Residue swaps in an antibody Fv against a Clan AA aspartic protease

The target is a Clan AA aspartic protease from Candidatus Gottesmanbacteria; the sequence shown may be one domain of it.

Target: MIYLSASHHPHAKVHVKFNNTWSTVDCLIDTGFSSGIALPVKYLSLINERAKWRQSFELADGSLVELDVYKLSIRYADKTKIVSAIFSQGKDALLGVEFLDGYSLFLDLKNYKVSLS

Starting antibody Fv, VH and VL, each numbered straight along its own chain: VH: QVQLVESGGGVVQPGRSLRLSCASSGFTFIYGSMHWVRQPPGKGLEWVAFISISGRFKYYSDSVKGRFTISRDNSKNTVYLQMNSLRAEDTALYYCAREGGHEFFTANMDYWGQGTLVTVSS VL: EIVLTQSPSSLSASVQDRVTITCRASQVIKRSLAWFQQKPGKAPKLLIYAASKLQSGVPSRFRGSGSGTDFTLTISSLQPEDFATYYCQQILNSQRTFGGGTKVDIK

Computed backbone of the complex, before any changes:
């Protein structure tokens, strides 16, 4: 499911595989985020997967932070992708360009419409 | 209510080994990368070792690489430093430190223990 | 490893003085620098991260500046509780190397 929030930010509900269980996660669509998904750190306890590598990310304040990167399966609209995932202190889950690649994202803030196909 | 408590320090001869422990409480241990930092008496801070949240990634200063091993046991909320082939220059107060709050990511070393003293002498 | 060169190694100052401490990195680290304060017998305390961001609870008289390779910690009006040793630390990567320290003593 894809929708605009009350503040007009695009959101998608996707299924994320935690261990052997698929869970629905409501994500902010963020075309400025290069990886697949960023999850609130509370979800880290739900996975048995080990981090695959470490990667530097530039923050808005111009500093770099090095983070563990995971691979997670995400399902949307009967498609499943394995994407890079990081865990953050933020409350929102983010969907990034790595996930969105291969979809057409339509955002119309004049008519308040959003689609991901 | 975050607390880090180091233990396992003592006096040892050169060439011997010690294992340090850092027990943590009052925060969710698995959400923080951990460091060892040492301070020789009367001298400055020297970063020693890092272990990532998952325990998979470990880095060492050049002065200890090949001799020291960092590990973590998340079920016990504890980080270890195995120190082999100890030298006189390893004499220091050893702190453990945890990465804590950046607004969106864990990054800053804002939680420290009080240290455990290691003395390497003949 | 990234080497941080801190200067001066020590200084003497009076209460109300403006104090300036510098830190130079051996390579470009953008804004990935932290400043710590350490009092005798105590663990270090984080003051500043991301070159210029004050840690919660740190007085506004502390100011960090700089980017790239050259960084400065300034105390605009030194207070009695500020007599301590100050360290810079690079946070570009997980090998969190420190500068050599600057001891600030009462004049």
């Amino acid at each position: 499911m894809i929708y605009l929030s009350a503040s007009h930010h695009p959101h998608a509900k996707v299924h994320v595989k935690f261990n052997n269980t698929w869970s629905t996660v409501d994500c902010l669509i963020d075309t400025g985020f290069s990886s697949g998904i960023a999850l609130p750190v509370k979800y880290l306890s739900l996975i048995n997967e080990r981090a695959k590598w470490r990667q530097s990310f530039e923050l808005a304040d111009g500093s770099l932070v090095e983070l563990d990167v995971y691979k997670l399966s995400i399902r949307y609209a009967d498609k499943t992708k394995i994407v890079s995932a990081i865990f953050s202190q933020g409350k929102d889950a983010l969907l990034g360009v790595e996930f969105l690649d291969g979809y057409s994202l339509f955002l119309d803030l004049k008519n308040y419409k959003v689609s991901l196909s | 209510q975050v607390q880090l408590v180091e233990s396992g320090g003592g006096v040892v001869q050169p060439g011997r080994s010690l294992r340090l422990s850092c027990a943590s409480s009052g925060f969710t241990f698995i959400y923080g990368s951990m460091h060892w930092v040492r301070q020789p008496p009367g001298k400055g801070l020297e970063w020693v070792a890092f272990i990532s949240i998952s325990g998979r990634f470990k880095y060492y200063s050049d002065s200890v690489k090949g001799r020291f091993t960092i590990s973590r046991d998340n079920s016990k909320n504890t980080v270890y430093l195995q120190m082999n082939s100890l030298r006189a220059e390893d004499t220091a107060l050893y702190y453990c430190a945890r990465e804590g709050g950046h607004e969106f990511f864990t990054a800053n070393m804002d939680y420290w223990g009080q240290g455990t003293l290691v003395t390497v002498s003949s | 490893e990234i080497v941080l060169t801190q200067s001066p190694s020590s200084l003497s100052a009076s209460v109300q003085d403006r104090v300036t401490i510098t830190c130079r990195a051996s390579q470009v680290i953008k804004r990935s620098l932290a400043w710590f304060q350490q009092k005798p017998g105590k663990a270090p305390k984080l003051l500043i991260y991301a070159a210029s961001k004050l840690q919660s609870g740190v007085p506004s008289r502390f100011r960090g500046s700089g980017s790239g390779t050259d960084f400065t910690l300034t105390i605009s009006s030194l207070q009695p509780e500020d007599f301590a040793t100050y360290y810079c630390q690079q946070i570009l990567n997980s090998q969190r190397t420190f500068g050599g320290g600057t001891k600030v003593d009462i004049k």

Every structure and effect described here is a model's prediction, likely but not verified by any measurement.

Mutant 1 carried three swaps: VH S54->F and F57->I in CDR-H2, and VL L92->Y in CDR-L3. It was predicted to weaken binding sharply, so the parent sequence, meaning the best design so far, stayed as it was. In the parent, the S54 backbone hydrogen-bonded target D68, F57 lay against target A51, W53 and R54, and VL L92 touched target L64. The mutant gave no dependable complex. Isoleucine has no aromatic ring to offer W53 and R54, which may be part of the reason.

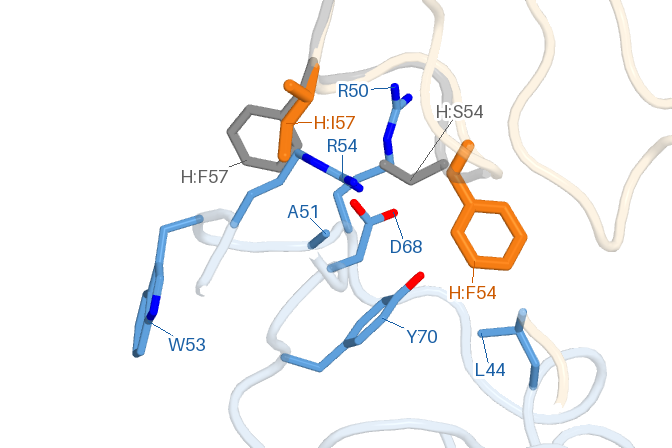
Close-up of VH F57->I and S54->F laid onto the earlier pose, with old side chains gray, new ones orange and target residues, including W53, R54 and D68, blue. These views use one predicted model apiece and draw its polar contacts as dashes; the description keeps to bonds found in a majority of the models.

Mutant 2 paired two CDR-H3 swaps, VH H102->R and F105->M. The modelled interface deteriorated, and neither swap was kept. H102 had touched target L59 and hydrogen-bonded target D61, while F105 filled a patch made by target L59, L67, I86 and S88. No reliable pose came back. Methionine is greasy but not aromatic, so it perhaps filled that patch less well.

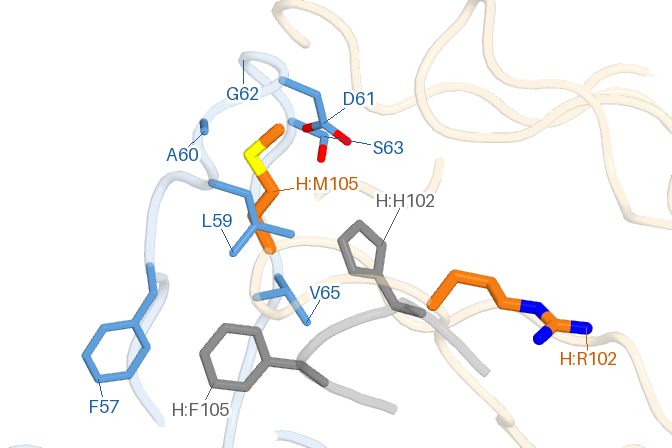
Close-up of VH F105->M and H102->R laid onto the earlier pose, with target L59, D61 and V65 among the residues drawn.

Mutant 3 combined VH Y31->W (CDR-H1), S54->R and Y59->F (CDR-H2) and E103->I (CDR-H3). Binding was predicted to weaken greatly, and the parent sequence stood. Y31 had rested on target V41, K42 and L44, and Y59 on target R54; S54 gave its backbone hydrogen bond to D68, and E103 only grazed Q89 and G90. With no trustworthy pose for the mutant, the contacts cannot say which swap did the harm.

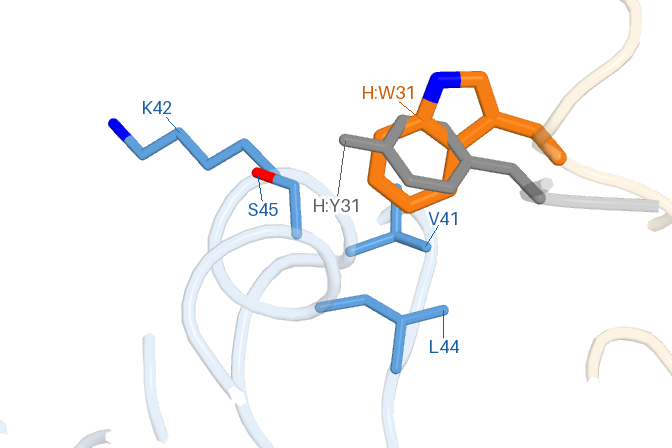
Close-up of VH Y31->W laid onto the earlier pose, with target V41, K42, L44 and S45.

Mutant 4 held VH R56->D (CDR-H2), F104->Q and T106->Y (CDR-H3), and VL I91->T (CDR-L3). The modelled interface improved, and all four swaps passed into the parent sequence. R56 had touched target A51 and K52; D56 formed a salt bridge with target R50, and its side chain still hydrogen-bonded the A51 backbone. Y106 left Q89 for target L59 and D61, with a hydrogen bond to D61. Q104 kept the backbone pairing with Q89, and T91 grazed L64 as I91 had. Contacts from I30 to S45 and from the S54 backbone to D68 were lost. Opposite charges at D56 and R50 probably helped, though no swap was tested alone.

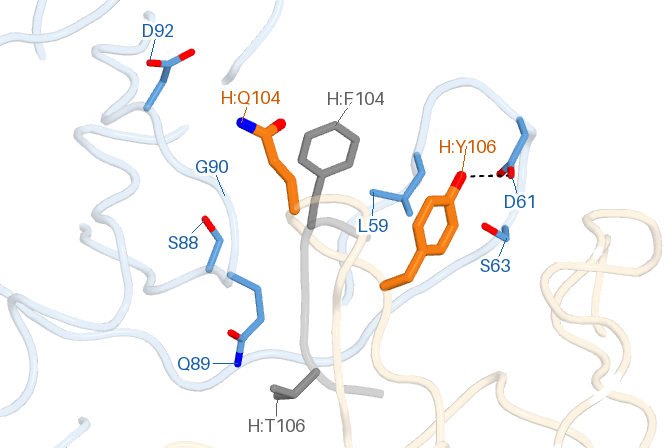
Close-up of VH F104->Q and T106->Y, with target L59, D61, Q89 and G90 among the residues drawn.

Mutant 5 brought VH Y31->S (CDR-H1) and VL N93->S (CDR-L3). It was predicted to weaken binding, and the parent sequence was retained. Y31 had covered target V41 and L44; S31 gave up both and gained only a backbone hydrogen bond to Q89. Position 93 grazed target E66 before and after. Serine is probably too small to cover the greasy V41 and L44.

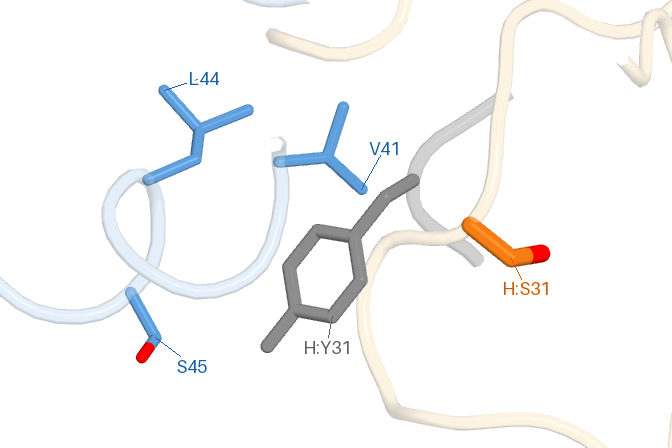
Close-up of VH Y31->S, with target V41, L44 and S45.

Mutant 6 joined VH S52->R (CDR-H2) to Y106->W (CDR-H3). A large loss of binding was predicted, and both swaps were dropped. S52 had hydrogen-bonded target D68, and Y106 had touched L59 and D61 while hydrogen-bonding D61. The model found no convincing pose. Both new side chains are larger, so crowding is a plausible cause.

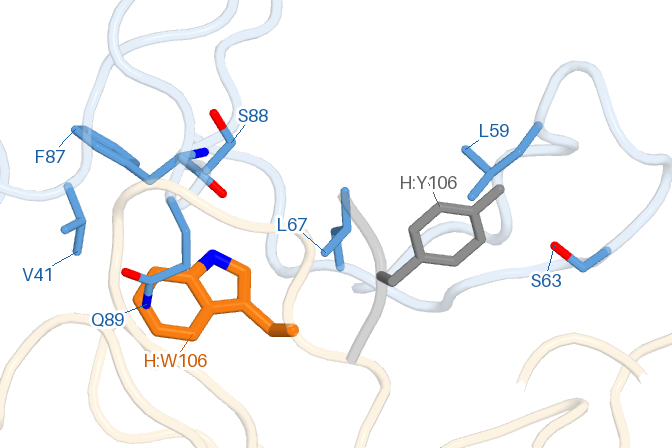
Close-up of VH Y106->W laid onto the earlier pose, with target L59, S63, L67 and Q89 among the residues drawn.

Mutant 7 contained VH D56->R (CDR-H2), H102->T and Q104->L (CDR-H3). The modelled interface deteriorated, leaving the parent sequence in place. R56 still lay near target R50 and regained K52, but the salt bridge was gone. L104 lost the backbone pairing with Q89, while position 102 had no lasting contact either way. Placing arginine beside target R50 sets like charges together, a likely cost.

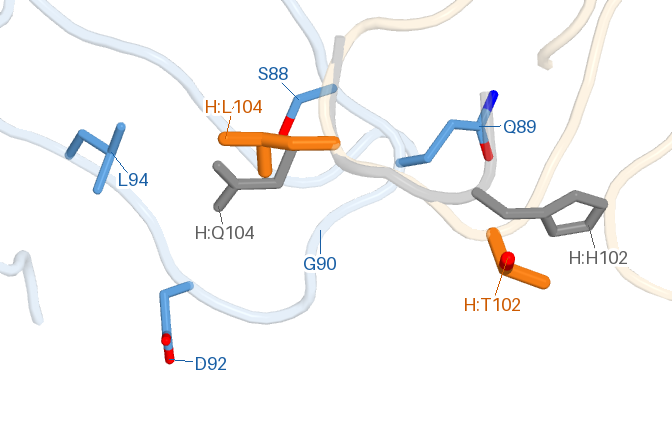
Close-up of VH Q104->L and H102->T, with target S88, Q89, G90, D92 and L94.

Mutant 8 had VH Y31->F (CDR-H1), I53->M (CDR-H2), R98->Y and G101->A (CDR-H3). Weaker binding was predicted, and none of the four went forward. F31 kept target V41 and L44 and added K42, M53 still touched L44, and Y98 grazed Q89 as R98 had. A101 even gained S88 and a backbone pairing with Q89, although Q104 lost G90. These contacts do not explain the result.

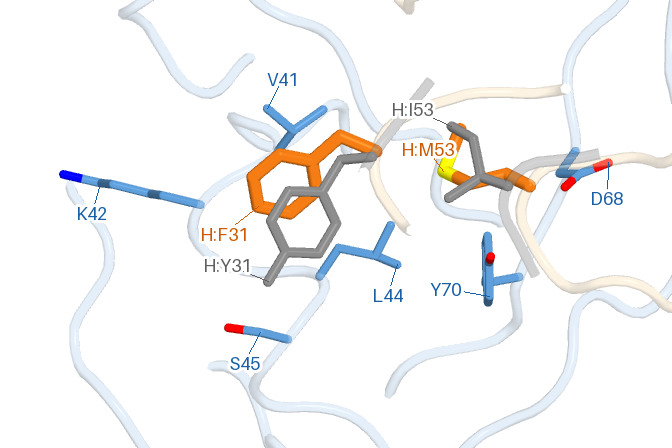
Close-up of VH Y31->F and I53->M, with target V41, K42, L44 and D68 among the residues drawn.

Mutant 9 introduced VH G32->Y (CDR-H1) and VL L92->V (CDR-L3). It was predicted to strengthen binding, and both swaps joined the parent sequence. Y32 lightly met target Q89, where G32 had made no lasting contact, and V92 sat more loosely on L64 than L92 had. Nearby, I30 regained S45, and Y31 added K42 and a backbone hydrogen bond to Q89, while S52 lost its bond to D68. The larger Y32 may have steadied CDR-H1, but the pair was not separated.

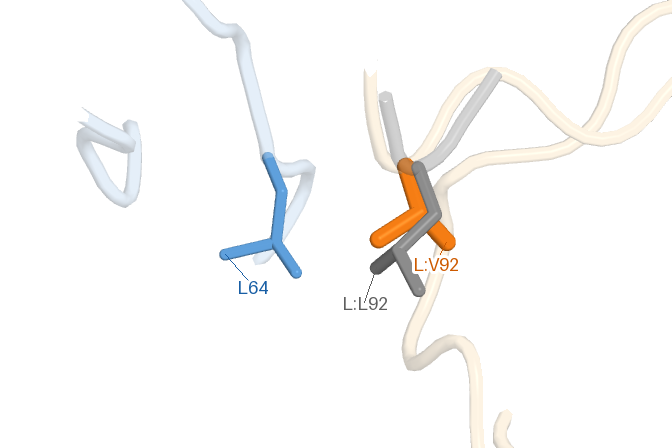
Close-up of VL L92->V, with target L64.

Mutant 10 bore two CDR-H3 swaps, VH H102->T and A107->V. The modelled interface improved, and both were carried forward. Position 102 had no lasting target contact before or after. A107 had only skimmed target V65, whereas V107 settled firmly against it, so extra greasy surface there is the likelier source of the gain.

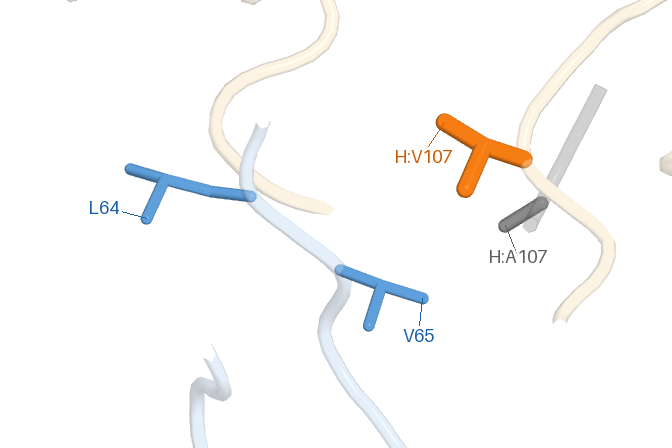
Close-up of VH A107->V, with target L64 and V65.

Mutant 11 united VH Y31->H (CDR-H1), F57->I (CDR-H2), Q104->K and Y106->I (CDR-H3). Binding was predicted to weaken severely, and the parent sequence was unchanged. The H31 side chain hydrogen-bonded the V41 backbone but lost K42 and L44. I57 kept target W53 and R54 but lost A51 and K52, and I106 lost Q89. K104 kept its backbone pairing with Q89 and gained G90. Trading three aromatic side chains for smaller ones probably thinned the interface.

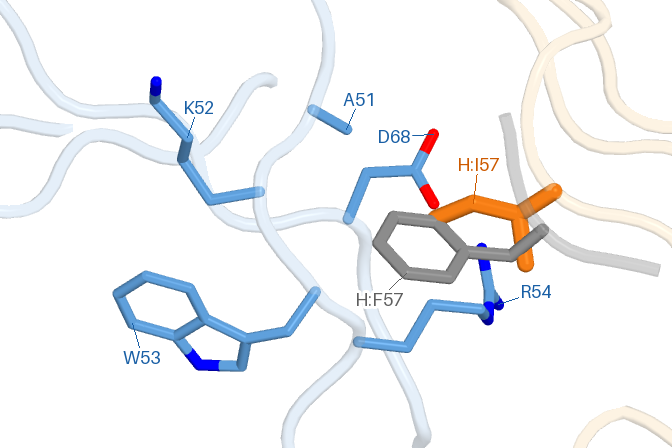
Close-up of VH F57->I, with target A51, K52, W53, R54 and D68.

Mutant 12 coupled VH F105->E (CDR-H3) with VL S94->G (CDR-L3). The modelled interface deteriorated badly, and the parent sequence remained. F105 had filled the patch of target L59, V65, L67, I86 and S88; E105 held none of it, and V107 let go of V65. G94 lost the hydrogen bonds of S94 to target R54 and E66. A charged side chain suits so greasy a patch poorly.

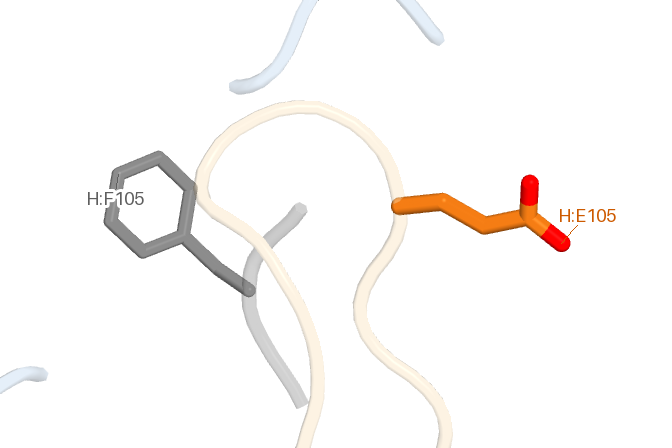
Close-up of VH F105->E with the old binder laid onto the new pose, where no target residue is close enough to be drawn.

Mutant 13 included VH S52->L and F57->W (CDR-H2), E103->R (CDR-H3) and VL V92->F (CDR-L3). It was predicted to weaken binding by a wide margin, and nothing was kept. S52 had hydrogen-bonded target D68, F57 had covered A51, K52, W53 and R54, V92 had touched L64, and E103 had grazed Q89. No dependable pose emerged. All four swaps add bulk, which may have crowded the interface.

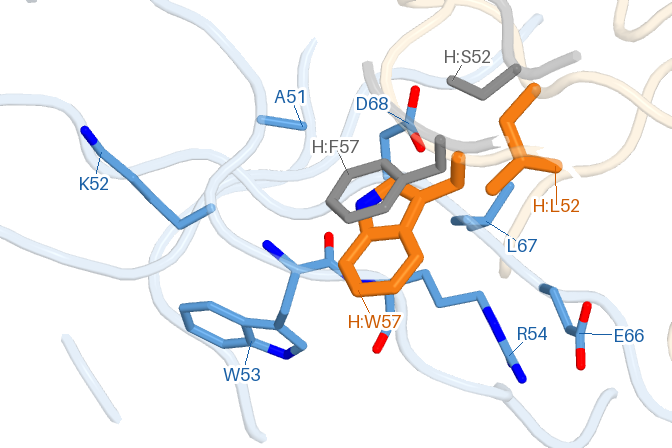
Close-up of VH F57->W and S52->L, with target W53, R54, E66 and D68 among the residues drawn.

Mutant 14 included VH I30->L (CDR-H1), D56->G (CDR-H2), E103->K and F105->L (CDR-H3). Weaker binding was predicted, and the parent sequence held. L30 gained firm contact with target L44 and S45, and the S54 backbone gained a hydrogen bond to R50. Against that, G56 lost the salt bridge to R50, L105 lost V65, and K103 lost its slight touch on Q89. The missing charge pair is a likely contributor.

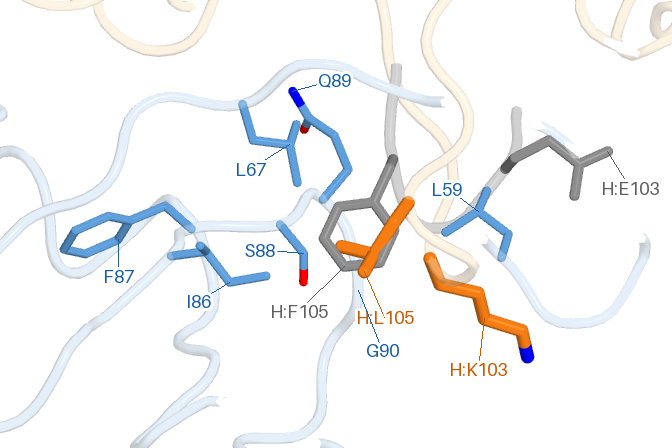
Close-up of VH F105->L and E103->K, with target L59, L67, I86 and Q89 among the residues drawn.

Mutant 15 matched VH F57->P (CDR-H2) with VL S32->E (CDR-L1). A steep loss of binding was predicted, and neither swap was adopted. F57 had covered target A51, K52, W53 and R54, and the VL S32 side chain had hydrogen-bonded the L64 backbone. The mutant yielded no credible pose. Proline cannot supply the aromatic surface of F57, a probable part of the loss.

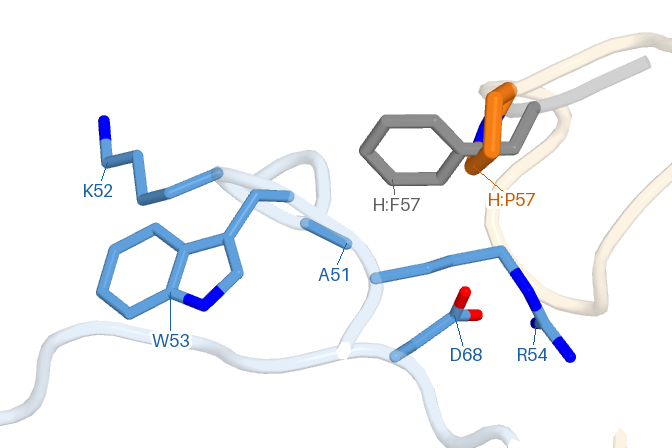
Close-up of VH F57->P, with target A51, K52, W53, R54 and D68.

Mutant 16 featured VH S52->Y and Y59->H (CDR-H2) and F105->P (CDR-H3). The modelled interface deteriorated severely, and the parent sequence stayed. S52 had hydrogen-bonded target D68, Y59 had both touched and hydrogen-bonded R54, and F105 had filled its patch around L59 and I86. No reliable pose was found. Proline is probably too small to fill the space of F105.

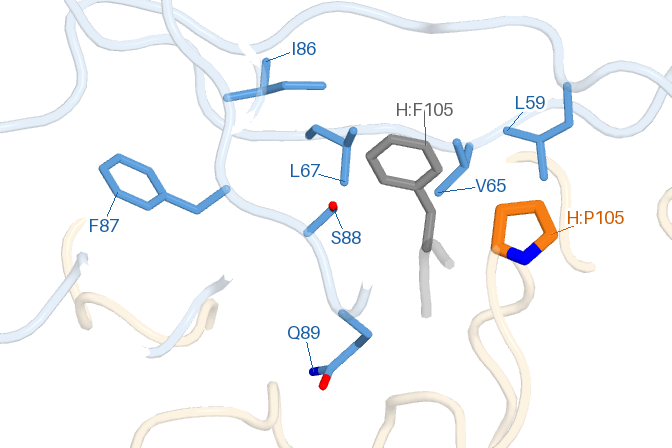
Close-up of VH F105->P, with target L59, V65, L67 and I86 among the residues drawn.

Mutant 17 grouped VH F29->L and I30->M (CDR-H1) with S54->K (CDR-H2). It was predicted to strengthen binding, and all three swaps entered the parent sequence. Position 29 had no lasting contact either way. I30 had grazed target L44; M30 sat firmly on L44 and S45. S54 had hydrogen-bonded D68, while the K54 side chain lay along I47 and Y70 and hydrogen-bonded the I47 backbone, and its own backbone bonded R50. The longer side chains probably gained by reaching more of the target.

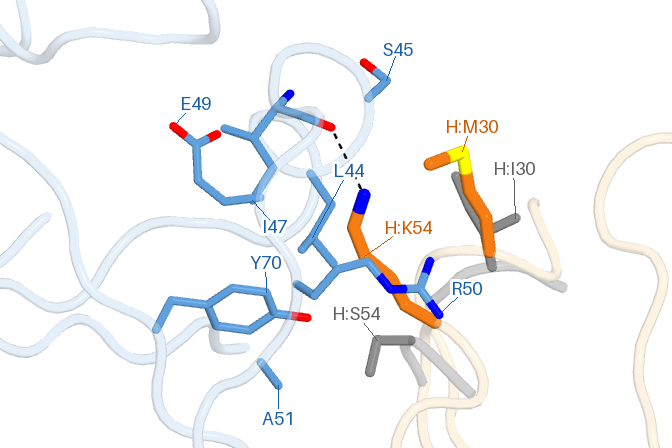
Close-up of VH S54->K and I30->M, with target L44, S45, I47, R50 and Y70 among the residues drawn.

Mutant 17 was the best design overall, predicted to bind far more strongly than the starting Fv.

Final design: VH: QVQLVESGGGVVQPGRSLRLSCASSGFTLMYYSMHWVRQPPGKGLEWVAFISIKGDFKYYSDSVKGRFTISRDNSKNTVYLQMNSLRAEDTALYYCAREGGTEQFYVNMDYWGQGTLVTVSS VL: EIVLTQSPSSLSASVQDRVTITCRASQVIKRSLAWFQQKPGKAPKLLIYAASKLQSGVPSRFRGSGSGTDFTLTISSLQPEDFATYYCQQTVNSQRTFGGGTKVDIK

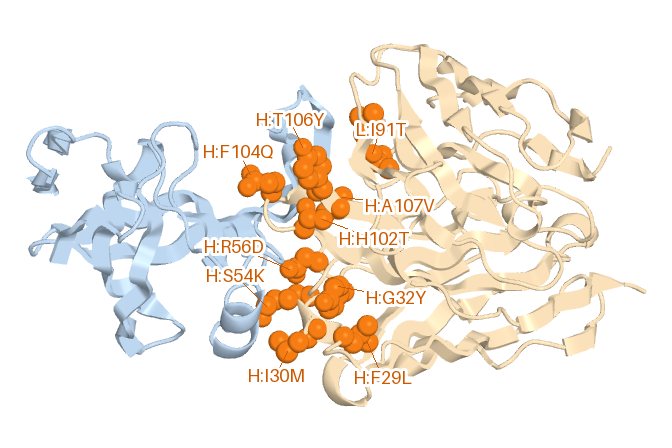
The whole final complex, with the target pale blue, the binder pale orange and the side chains that differ from the start as orange spheres.

For this target, the predictions favor an aromatic core in VH. F57 should stay phenylalanine against target A51, W53 and R54, and F105 should stay phenylalanine in the patch around L59, I86 and S88. Every replacement tried at either position came in a weaker mutant, always with other swaps. Y31, against V41, K42 and L44, followed the same pattern, even with phenylalanine. Around this core, the predictions favor tyrosine at VH 106 for target D61, an acid at VH 56 for R50, lysine at VH 54 for I47 and Y70, methionine at VH 30 for L44 and S45, and valine at VH 107 for V65. In VL, small polar S32 and S94 bonded L64, R54 and E66, and K30 and R31 ended in salt bridges with E58 and D61.

What to avoid is bulk at VH S52 or aromatic rings at VL 92, a charge or proline at VH 105, and arginine or glycine at VH 56. These cautions keep some doubt, because the swaps were always tested in combination.